# Covering a helix and its neighboring loops: a minibinder design talk

Let's start with the surface. The binder covers a patch built from one target helix and the loops beside it. The helix offers a tyrosine, a methionine, small alanines and a run of charged residues, while the loops add greasy side chains and another acid. The target is protein-N(pi)-phosphohistidine--D-fructose phosphotransferase, or possibly one domain of it, part of a bacterial system that imports fructose and phosphorylates it on the way in.

Structures and changes in binding alike come from a prediction model's calculations; nothing here has been measured in a lab.

Target sequence: MTIKLVAVTACISGVAHTYMAAERLEKLCAQEKWPVKVETQGALGIENSLTADDLAQADVVLLISDILLAESERFEHHRCVQIGINTFLRTPEKALSAVRKAAASPQETHIRVV

Starting binder, 76 residues: MTVDELMRAIREVAAASRDPFVKLIHRYSKQMVDEMKAEQGGVLSPSTERFLRRKLSKRLALARSRLRAELARGHQ

This is the structural model for those sequences.
């Protein structure tokens, strides 16, 4: 099953973990053959920003963050999975499992991975 | 361009600019590269190199665009 994924990464430090999470997710999605676009909200602000078209075409929004995300109202009406940066980096398979669950769920389903 | 070549280009743009944000582009880009290298034992994997090349290319373009605008204002 191909899932069109968009994601946002952000962490308290805003530097390496934000970008490590983005790179890790891109690698995992390449292995799964899932199209993905990853916005980073780091020390230089928002990079690779998700557009309205990106969000409209996505099956699931994956939020990989320890902090409140900038412009989070964009995700209000989408299928969302939320996971902390450290949880994602340690056990990224939990995020992919939740993404599959959200993709099979009603619109506006929000899943928080602990 | 390689990650090293991109970082050198960003550093040169930052050295030429008086814009604090352009200097931050260089500083945070260096920190990102150094920390990701450290996490991988000092050598970047091919997938991490591809990720960094994409990110740094966009940052270089932004830095150059801001420097260009800065220099245009200096022609007053």
């Amino acid at each position: 099953m191909t899932i069109k994924l968009v994601a946002v990464t952000a962490c308290i430090s805003g530097v390496a973990h934000t970008y490590m999470a983005a790179e890790r997710l891109e690698k995992l999605c390449a292995q799964e053959k899932w199209p993905v676009k990853v916005e980073t909200q780091g020390a230089l602000g928002i990079e690779n920003s998700l557009t309205a078209d990106d969000l409209a075409q996505a099956d699931v929004v994956l939020l990989i963050s320890d902090i409140l995300l900038a412009e989070s109202e964009r995700f209000e009406h989408h299928r969302c999975v939320q996971i902390g940066i450290n949880t994602f980096l340690r056990t990224p398979e939990k995020a992919l499992s939740a993404v599959r669950k959200a993709a099979a769920s009603p619109q506006e389903t929000h899943i928080r991975v602990v | 361009m390689t990650v090293d070549e991109l970082m050198r280009a960003i550093r040169e743009v930052a050295a030429a600019s008086r814009d604090p944000f352009v200097k931050l582009i260089h500083r945070y880009s260096k920190q990102m590269v150094d920390e990701m290298k450290a996490e991988q034992g000092g050598v970047l994997s091919p997938s991490t190199e591809r990720f960094l090349r994409r990110k740094l290319s966009k940052r270089l373009a932004l830095a150059r665009s801001r420097l260009r605008a800065e220099l245009a204002r200096g022609h007053q």

Two binder helices do the work. On helix 2, Phe21, Ile25 and Tyr28 lie against target Leu44, Met32 and Met36 meet target Tyr19, and Glu35 hydrogen-bonds to the backbone of target Ala16. On helix 3, Phe51 sits among target Tyr19, Ala22, Glu23 and Glu26. Nearby, Arg54 pairs with target Glu26, and Lys55 and Arg59 both pair with target Glu47.

Each round changes a few binder residues in the current lead. As each set of mutations is named, try to guess how it fares.

## Round 1: Tyr28Leu, Met36Ile, Lys55Arg

We begin with Tyr28Leu and Met36Ile on helix 2, and Lys55Arg on helix 3. The trio ranks worse, so the start remains the current lead.

Leu28 still covers target Ala43 and Leu44, as Tyr28 did. Ile36 gives up target Tyr19 and Met20 and touches Ala16 instead. Arg55 keeps a hydrogen bond to target Thr40 and adds one to the backbone of Val38, but loses Tyr19 and the salt bridge with Glu47. One likely factor is that isoleucine, shorter than methionine, covers less of the target helix, though the three changes can't be separated.

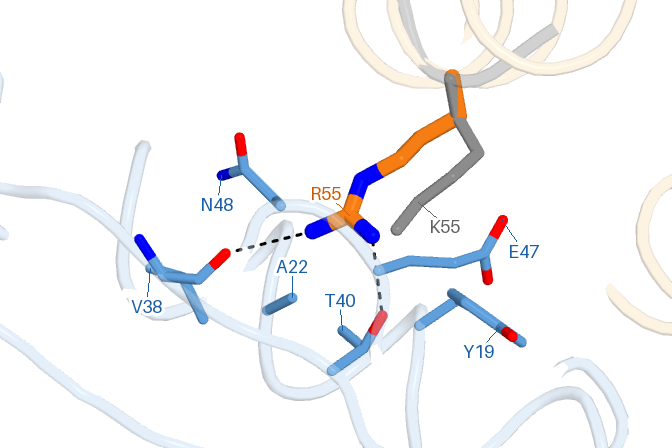
Close-up of Lys55Arg, with the old side chain gray, the new one orange, and target residues including Tyr19, Thr40 and Glu47 blue. Throughout, dashed lines are the polar contacts of just the one model drawn; the discussion ignores those that don't recur across predictions.

## Round 2: Glu35Asp, Phe51Ile, Lys55Leu

Now Glu35Asp on helix 2 joins Phe51Ile and Lys55Leu on helix 3. This combination scores far below the current lead, which stays in place.

In the lead, Glu35 reaches the backbone of target Ala16, Phe51 fills the space around Tyr19 and Ala22, and Lys55 pairs with Glu47. The model gives no trustworthy pose for the variant, so we can't say what the new side chains touch. Isoleucine is greasy but lacks phenylalanine's flat ring, which may matter beside target Tyr19. The other two mutations could be just as responsible.

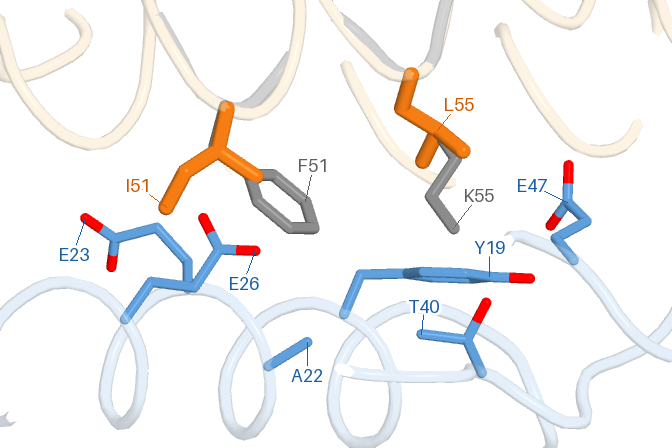
Close-up of Phe51Ile and Lys55Leu, with the variant laid onto the earlier design's pose near target Tyr19, Ala22, Glu23 and Glu47.

## Round 3: Tyr28Trp, Met32Ala, Phe51Lys

This round brings Tyr28Trp and Met32Ala on helix 2, with Phe51Lys on helix 3. Together they are predicted to be severely damaging, and the current lead is unchanged.

Before the change, Tyr28 covers target Ala43 and Leu44, Met32 rests on Tyr19, and Phe51 sits among Tyr19, Ala22, Glu23 and Glu26. Afterwards the predicted pose is too uncertain to read. Lysine could in principle suit the two acids, but it probably can't replace a greasy ring against Tyr19 and Ala22. Alanine also leaves much less side chain at position 32, so the blame stays shared.

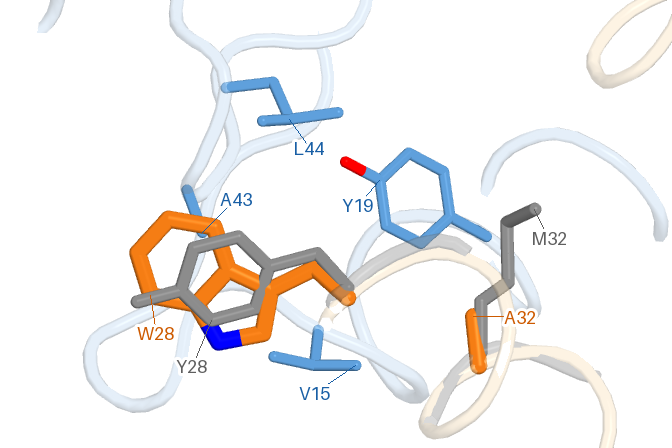
Close-up of Tyr28Trp and Met32Ala, with the variant laid onto the earlier design's pose near target Val15, Tyr19, Ala43 and Leu44.

## Round 4: Met36Phe, Phe51Thr, Arg59Tyr

Here we have Met36Phe on helix 2, then Phe51Thr and Arg59Tyr on helix 3. The variant ranks far worse than the current lead, so nothing carries forward.

Arg59 is a busy residue in the lead: it hydrogen-bonds to target Tyr19, lies on Leu44 and forms a salt bridge with Glu47. Tyrosine has no positive charge to offer that acid, a plausible part of the drop. Threonine also removes the ring at position 51. With no dependable pose and all three changes made at once, we learn little about Phe36 itself.

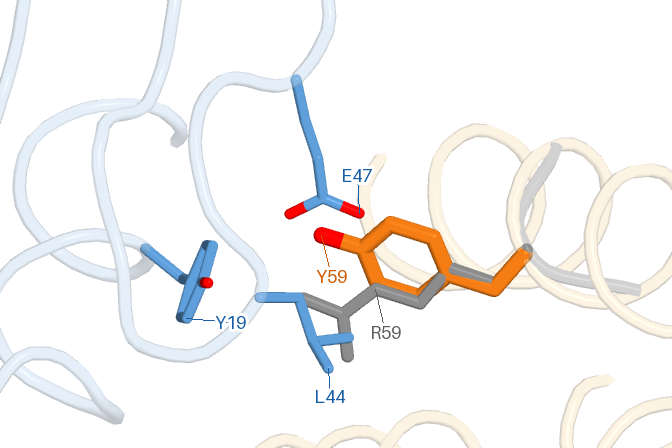
Close-up of Arg59Tyr, with the variant laid onto the earlier design's pose near target Tyr19, Leu44 and Glu47.

## Round 5: Met32Arg, Glu35Ser, Glu39Arg

All the mutations now fall on helix 2: Met32Arg, Glu35Ser and Glu39Arg. They are predicted to diminish binding greatly, and the current lead holds.

Met32 had been lying on target Tyr19, Glu35 bonding to the backbone of Ala16, and Glu39 touching Met20. No reliable pose replaces that arrangement. Serine is polar but much shorter than glutamate, so it may fall short of Ala16. The two new arginines also change the charge of this face, and we can't tell which change costs most.

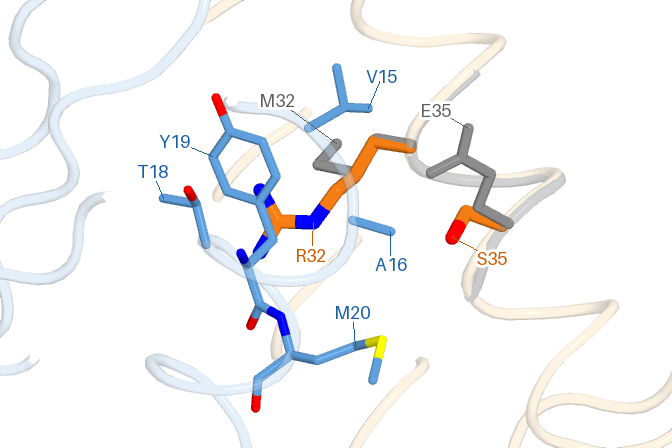
Close-up of Glu35Ser and Met32Arg, with the variant laid onto the earlier design's pose near target Val15, Ala16, Tyr19 and Met20.

## Round 6: Tyr28Pro, Met32Val

Two neighbors on the same helix change this time, Tyr28Pro and Met32Val. The pair scores far below the current lead, which we keep.

This pose can be read. Pro28 still touches target Ala43 but lets go of Leu44, while Val32 keeps Tyr19 and adds Val15. The losses spread: Phe21 and Ile25 no longer reach Leu44, and Lys55 loses its salt bridge with Glu47. Proline fits poorly in the middle of a helix, so a disturbed helix 2 is a reasonable suspicion.

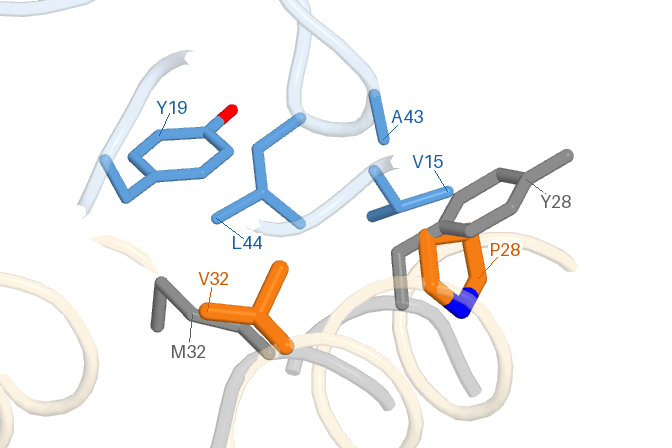
Close-up of Tyr28Pro and Met32Val near target Val15, Tyr19, Ala43 and Leu44.

## Round 7: Met32His, Arg59Ile

Next come Met32His on helix 2 and Arg59Ile on helix 3. Again the variant ranks far worse, and the current lead stays as it is.

Met32 and Arg59 both contact target Tyr19, and Arg59 also engages Leu44 and Glu47. Isoleucine might still like Leu44, but it can't form a salt bridge with Glu47, and that is the simplest suspect. The model settles on no clear pose, and Met32His may contribute too.

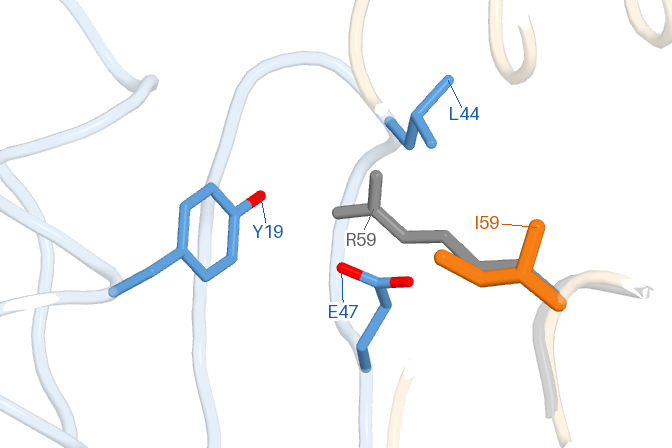
Close-up of Arg59Ile, with the variant laid onto the earlier design's pose near target Tyr19, Leu44 and Glu47.

## Round 8: Glu39Ala, Phe51Leu, Arg59Met

The mutations are Glu39Ala at the far end of helix 2, with Phe51Leu and Arg59Met on helix 3. The set is predicted to be highly damaging, so the current lead survives.

Glu39 touches target Met20, Phe51 is surrounded by Tyr19, Ala22, Glu23 and Glu26, and Arg59 pairs with Glu47. Leucine keeps position 51 greasy but not aromatic, while methionine keeps length at position 59 but not charge. Either loss could hurt. The new pose is unclear, so the effect of Glu39Ala stays hidden.

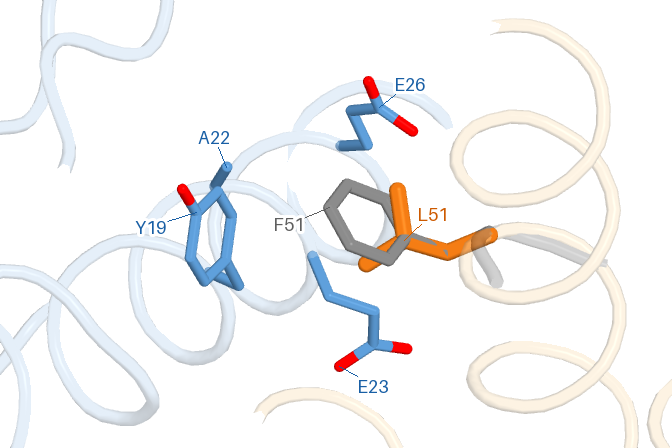
Close-up of Phe51Leu, with the variant laid onto the earlier design's pose near target Tyr19, Ala22, Glu23 and Glu26.

## Round 9: Tyr28Asn, Met36Phe

Back on helix 2, we try Tyr28Asn with Met36Phe. This pair ranks better and becomes the current lead.

Asn28 gives up target Ala43 but keeps Leu44, and it now touches and hydrogen-bonds to Tyr19. Phe36 holds on to Tyr19 and Met20 and adds Glu23. Nearby, Leu24 comes into contact with Leu44. A broad aromatic side chain at position 36 probably suits the greasy surface of Tyr19 and Met20. Still, the two mutations arrive together, so neither earns the credit alone.

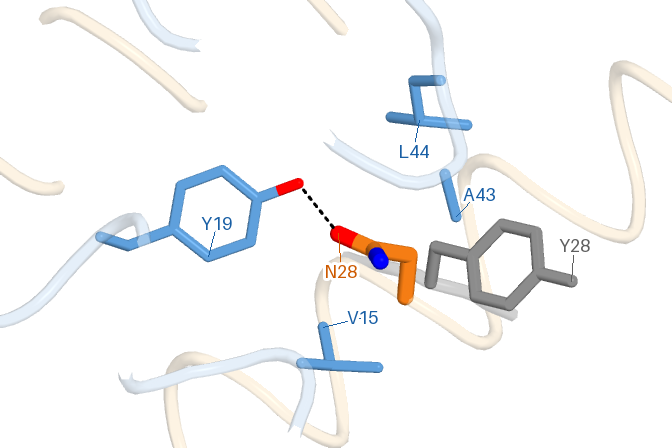
Close-up of Tyr28Asn near target Val15, Tyr19, Ala43 and Leu44.

## Round 10: Glu39Asp, Ser47Tyr

From the new lead, Glu39Asp changes the end of helix 2 and Ser47Tyr the beginning of helix 3. The result is level with the current lead: the pair is predicted to be tolerated, but it isn't carried forward.

Asp39 still touches target Met20 but loses the salt bridge Glu39 makes with target Arg24, perhaps because aspartate is shorter. Ser47 had hydrogen-bonded to target Glu23. Tyr47 instead lies against Glu26 and Lys27 and hydrogen-bonds to their backbone. Meanwhile, the backbone of Thr48 loses a hydrogen bond to Glu23. Gains and losses may simply offset each other.

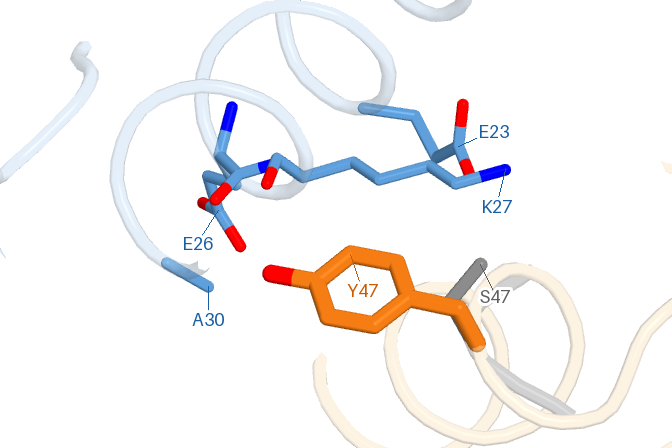
Close-up of Ser47Tyr near target Glu23, Glu26, Lys27 and Ala30.

## Round 11: Glu39Ala, Arg53Ala, Lys55Val

This round combines Glu39Ala on helix 2 with Arg53Ala and Lys55Val on helix 3. The trio is predicted to boost binding, and it becomes the current lead.

The contacts make this one puzzling. Ala39 has little hold on target Met20 and loses the salt bridge with Arg24. Val55 gives up Tyr19, Thr40 and the salt bridge with Glu47, keeping only a faint touch on Glu47. Position 53 has no steady target contact before or after. Elsewhere, Phe36 trades Glu23 for Ala16, Ser47 hydrogen-bonds to Lys27, and Asn28 loses Tyr19. These changes don't explain the improvement. They do suggest that Lys55's salt bridge is dispensable, perhaps because Arg59 still pairs with Glu47.

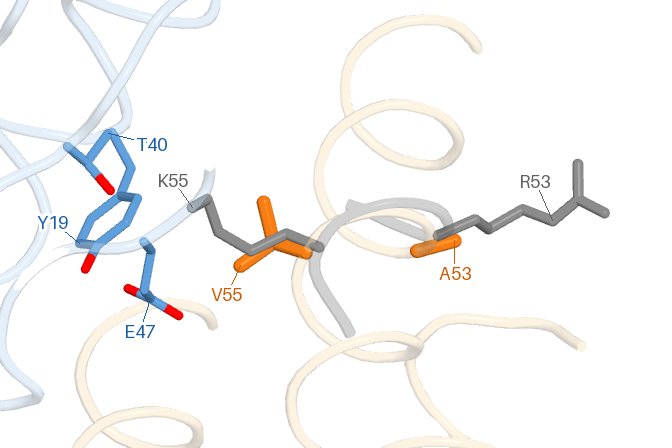
Close-up of Lys55Val and Arg53Ala near target Tyr19, Thr40 and Glu47.

## Round 12: Glu35Ile, Phe51Gln

We now change two central positions, with Glu35Ile on helix 2 and Phe51Gln on helix 3. The variant scores far below the current lead and is set aside.

Glu35 bonds to the backbone of target Ala16, something an isoleucine side chain can't do. Phe51 fits among Tyr19, Ala22, Glu23 and Glu26, where glutamine brings polarity in place of a greasy ring. Both swaps are plausible culprits, and the model offers no solid pose to choose between them.

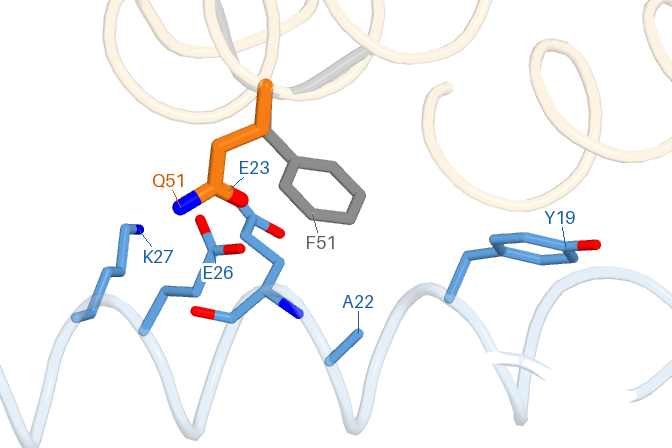
Close-up of Phe51Gln, with the variant laid onto the earlier design's pose near target Tyr19, Ala22, Glu23 and Glu26.

## Round 13: Gln31Arg, Phe51Tyr

Gln31Arg on helix 2 comes with Phe51Tyr on helix 3, a swap that adds only a hydroxyl to the ring. Even so, the pair ranks far worse, and the current lead remains.

Arg31 keeps Gln31's contact with target Val15. Tyr51 keeps Ala22, Glu23 and Glu26 but loses Tyr19. The added polar group may fit badly in this greasy spot, although the new charge at position 31 could also contribute. The contacts alone hardly account for so large a drop.

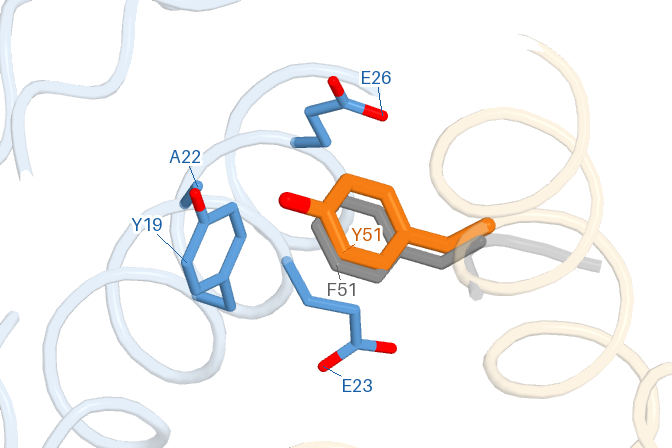
Close-up of Phe51Tyr near target Tyr19, Ala22, Glu23 and Glu26.

## Round 14: Phe21Trp, Asn28Lys

Both mutations, Phe21Trp and Asn28Lys, sit on the part of helix 2 that faces target Leu44. The pair is predicted to diminish binding, so we keep the current lead.

Trp21 stays on Leu44, as Phe21 did. Lys28 also keeps Leu44 and even adds Ala43. Contacts alone would not predict a loss. One possibility is that lysine's charge is poorly matched to this greasy patch, but the larger ring at position 21 is not cleared either.

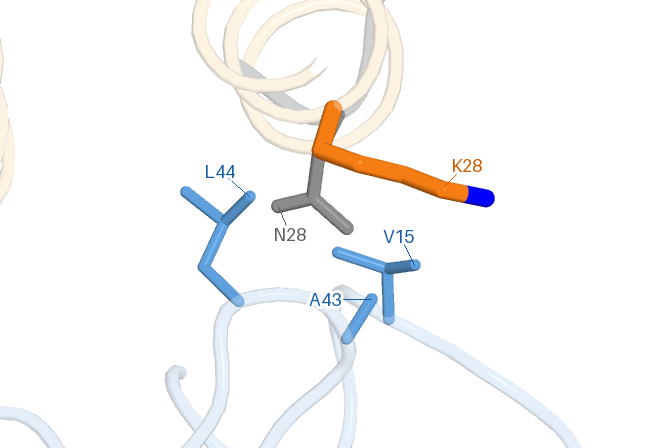
Close-up of Asn28Lys near target Val15, Ala43 and Leu44.

## Round 15: Met32Leu, Glu35Arg

In the middle of helix 2, Met32Leu is paired with Glu35Arg. The outcome is far below the current lead, which doesn't move.

Here the whole pose shifts. Leu32 loses target Tyr19, and Arg35 loses Ala16 along with the hydrogen bond to its backbone. Gln31 also leaves Val15, and Phe36 leaves Ala16. Leucine is a mild replacement for methionine, so the charge reversal at position 35 looks like the likelier cause, though the two were never tested apart.

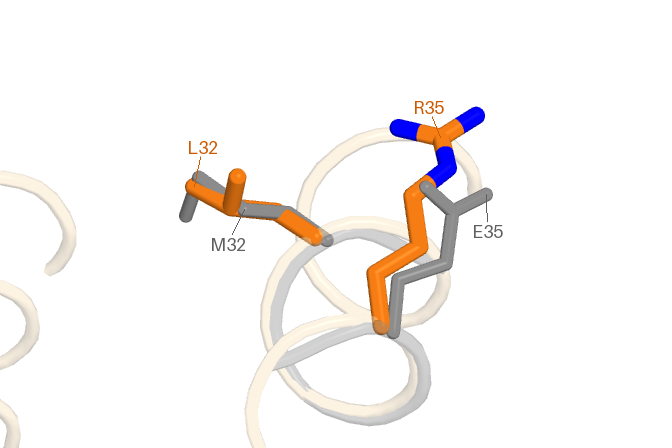
Close-up of Glu35Arg and Met32Leu, with the old binder laid onto the new pose and no target residue close enough to be drawn.

## Round 16: Leu24Ile, Met32Gln, Glu35Tyr

Three helix 2 positions change together: Leu24Ile, Met32Gln and Glu35Tyr. The variant is predicted to be strongly damaging, and the current lead is retained.

Leu24 lies on target Leu44, Met32 on Tyr19, and Glu35 on Ala16, where it also bonds to the backbone. Tyrosine is far bulkier than glutamate and may not fit in its place. Glutamine also makes position 32 more polar. The prediction doesn't commit to a pose, so the balance between these effects stays open.

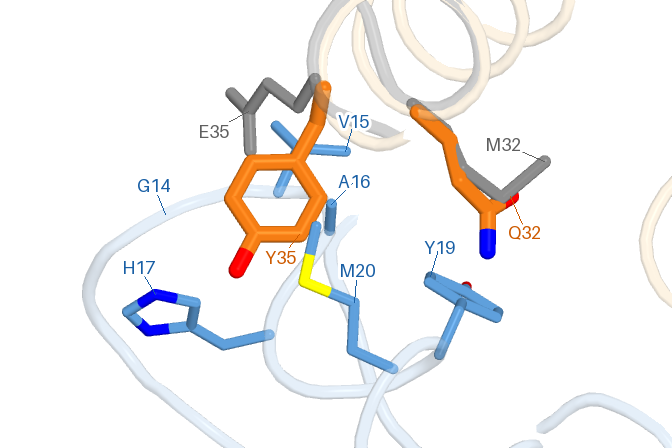
Close-up of Glu35Tyr and Met32Gln, with the variant laid onto the earlier design's pose near target Val15, Ala16, Tyr19 and Met20.

## Round 17: Asn28Val, Ser47Tyr

Asn28Val on helix 2 meets Ser47Tyr on helix 3. The score is about even with the current lead, so the lead is kept.

Val28 holds target Leu44 and adds Val15 and Ala43, a natural match for a small greasy side chain. Tyr47 touches Glu23 and Lys27 and hydrogen-bonds to the backbone of Lys27. Val55 picks up Tyr19, and Phe36 swaps Ala16 for Glu23. Against this, Glu35 loses its hydrogen bond to the backbone of Ala16, which may cancel the gains. That bond, then, is not indispensable in every context.

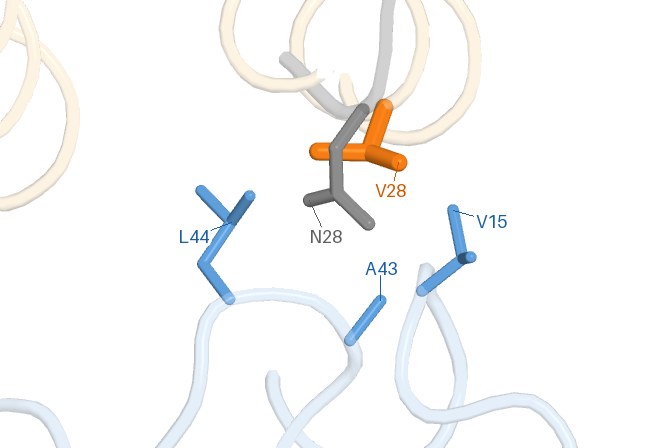
Close-up of Asn28Val near target Val15, Ala43 and Leu44.

## Round 18: Leu24Ile, Asn28Asp, Met32Tyr

Helix 2 takes Leu24Ile, Asn28Asp and Met32Tyr. The trio ranks far worse than the current lead and goes no further.

Tyr32 looks busy: it keeps target Tyr19, adds Val15 and Ala16, and hydrogen-bonds to the backbone of Val15. Ile24 still covers Leu44. Asp28, however, has only a weak hold on Ala43 and Leu44, and Phe36 trades Ala16 for Glu23. Aspartate is nearly the size of asparagine but carries a negative charge, which may be unwelcome beside Leu44. Extra contacts at position 32 clearly don't guarantee a better score.

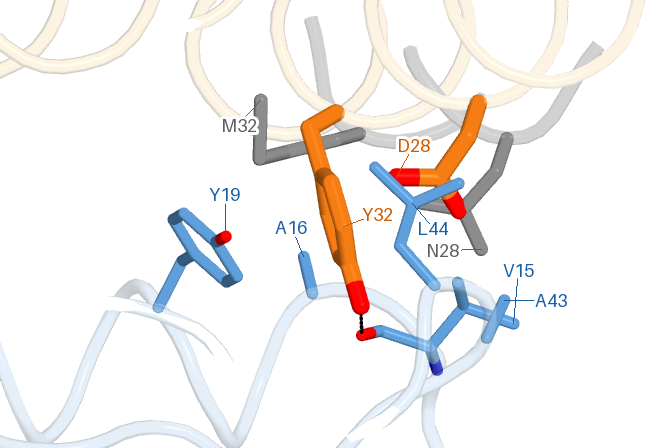
Close-up of Met32Tyr and Asn28Asp near target Val15, Ala16, Tyr19, Ala43 and Leu44.

## Round 19: Ser45Ala, Phe51His, Arg59Phe

Ser45Ala lies in the loop before helix 3, while Phe51His and Arg59Phe lie on that helix. The set scores far below the current lead, which stands.

Ser45 has no steady target contact to lose. Phe51 and Arg59 have plenty: Phe51 lies on target Tyr19 and Ala22, and Arg59 pairs with Glu47. Histidine keeps a ring but is more polar, and phenylalanine can't supply arginine's charge. Either could explain the fall, but the pose is too uncertain to assign a share.

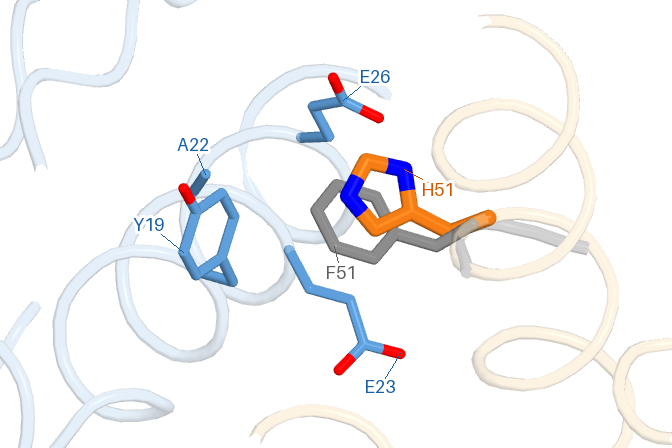
Close-up of Phe51His, with the variant laid onto the earlier design's pose near target Tyr19, Ala22, Glu23 and Glu26.

## The design we end with

The best design is the lead set in round 11. It carries Tyr28Asn, Met36Phe, Glu39Ala, Arg53Ala and Lys55Val, and it ranks far better than the start, with a confidently predicted interface.

Final binder: MTVDELMRAIREVAAASRDPFVKLIHRNSKQMVDEFKAAQGGVLSPSTERFLARVLSKRLALARSRLRAELARGHQ

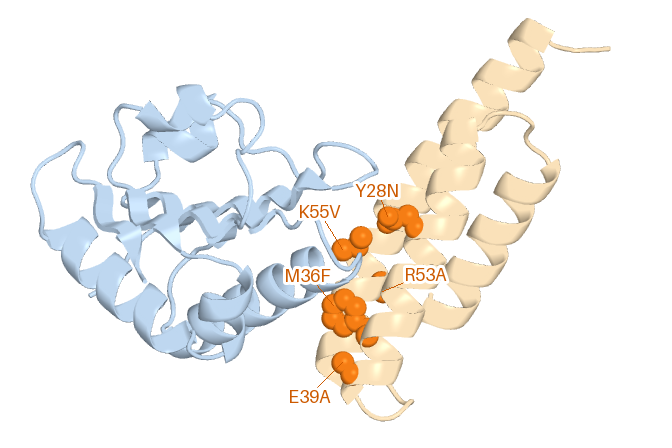
The whole final complex, with the target pale blue, the binder pale orange, and the side chains that differ from the start shown as orange spheres.

## What this target wants from a binder

The predictions favor a greasy aromatic core facing target Tyr19. Phenylalanine at position 51 is the clearest case: every replacement tried, whether aliphatic, polar, charged or a different ring, appears in a variant that falls far. Phenylalanine at position 36 appears in the winning pair, although one earlier set containing it failed.

Position 32 favors methionine. All its replacements sit in poor variants, always with other changes, so the evidence is consistent but not clean.

Around the core, polar partners matter. Arginine at position 59 can pair with target Glu47, and every uncharged substitute comes with a large loss. Glutamate at position 35 suits the backbone of Ala16; its replacements all do badly in combination, yet one variant holds level after losing that hydrogen bond. Arg54 with Glu26, and Lys58 with Asn48, also belong to the final interface, but neither was varied.

Near Leu44, position 28 favors a small, uncharged side chain such as asparagine, and valine is tolerated alongside Ser47Tyr. Proline, lysine and aspartate there all accompany losses. Phe21, Leu24 and Ile25 supply the greasy cover, and no change tried at the first two helped.

Other places are more forgiving. Position 47 accepts serine or tyrosine, and position 55 doesn't need its lysine. Alanine at position 39 belongs to both a failed set and the best one, so its own effect is unsettled.

What to avoid, then, is breaking helix 2, adding polarity at position 51, or removing the charge at position 59. And don't judge by contacts alone: the last improvement came while several were disappearing.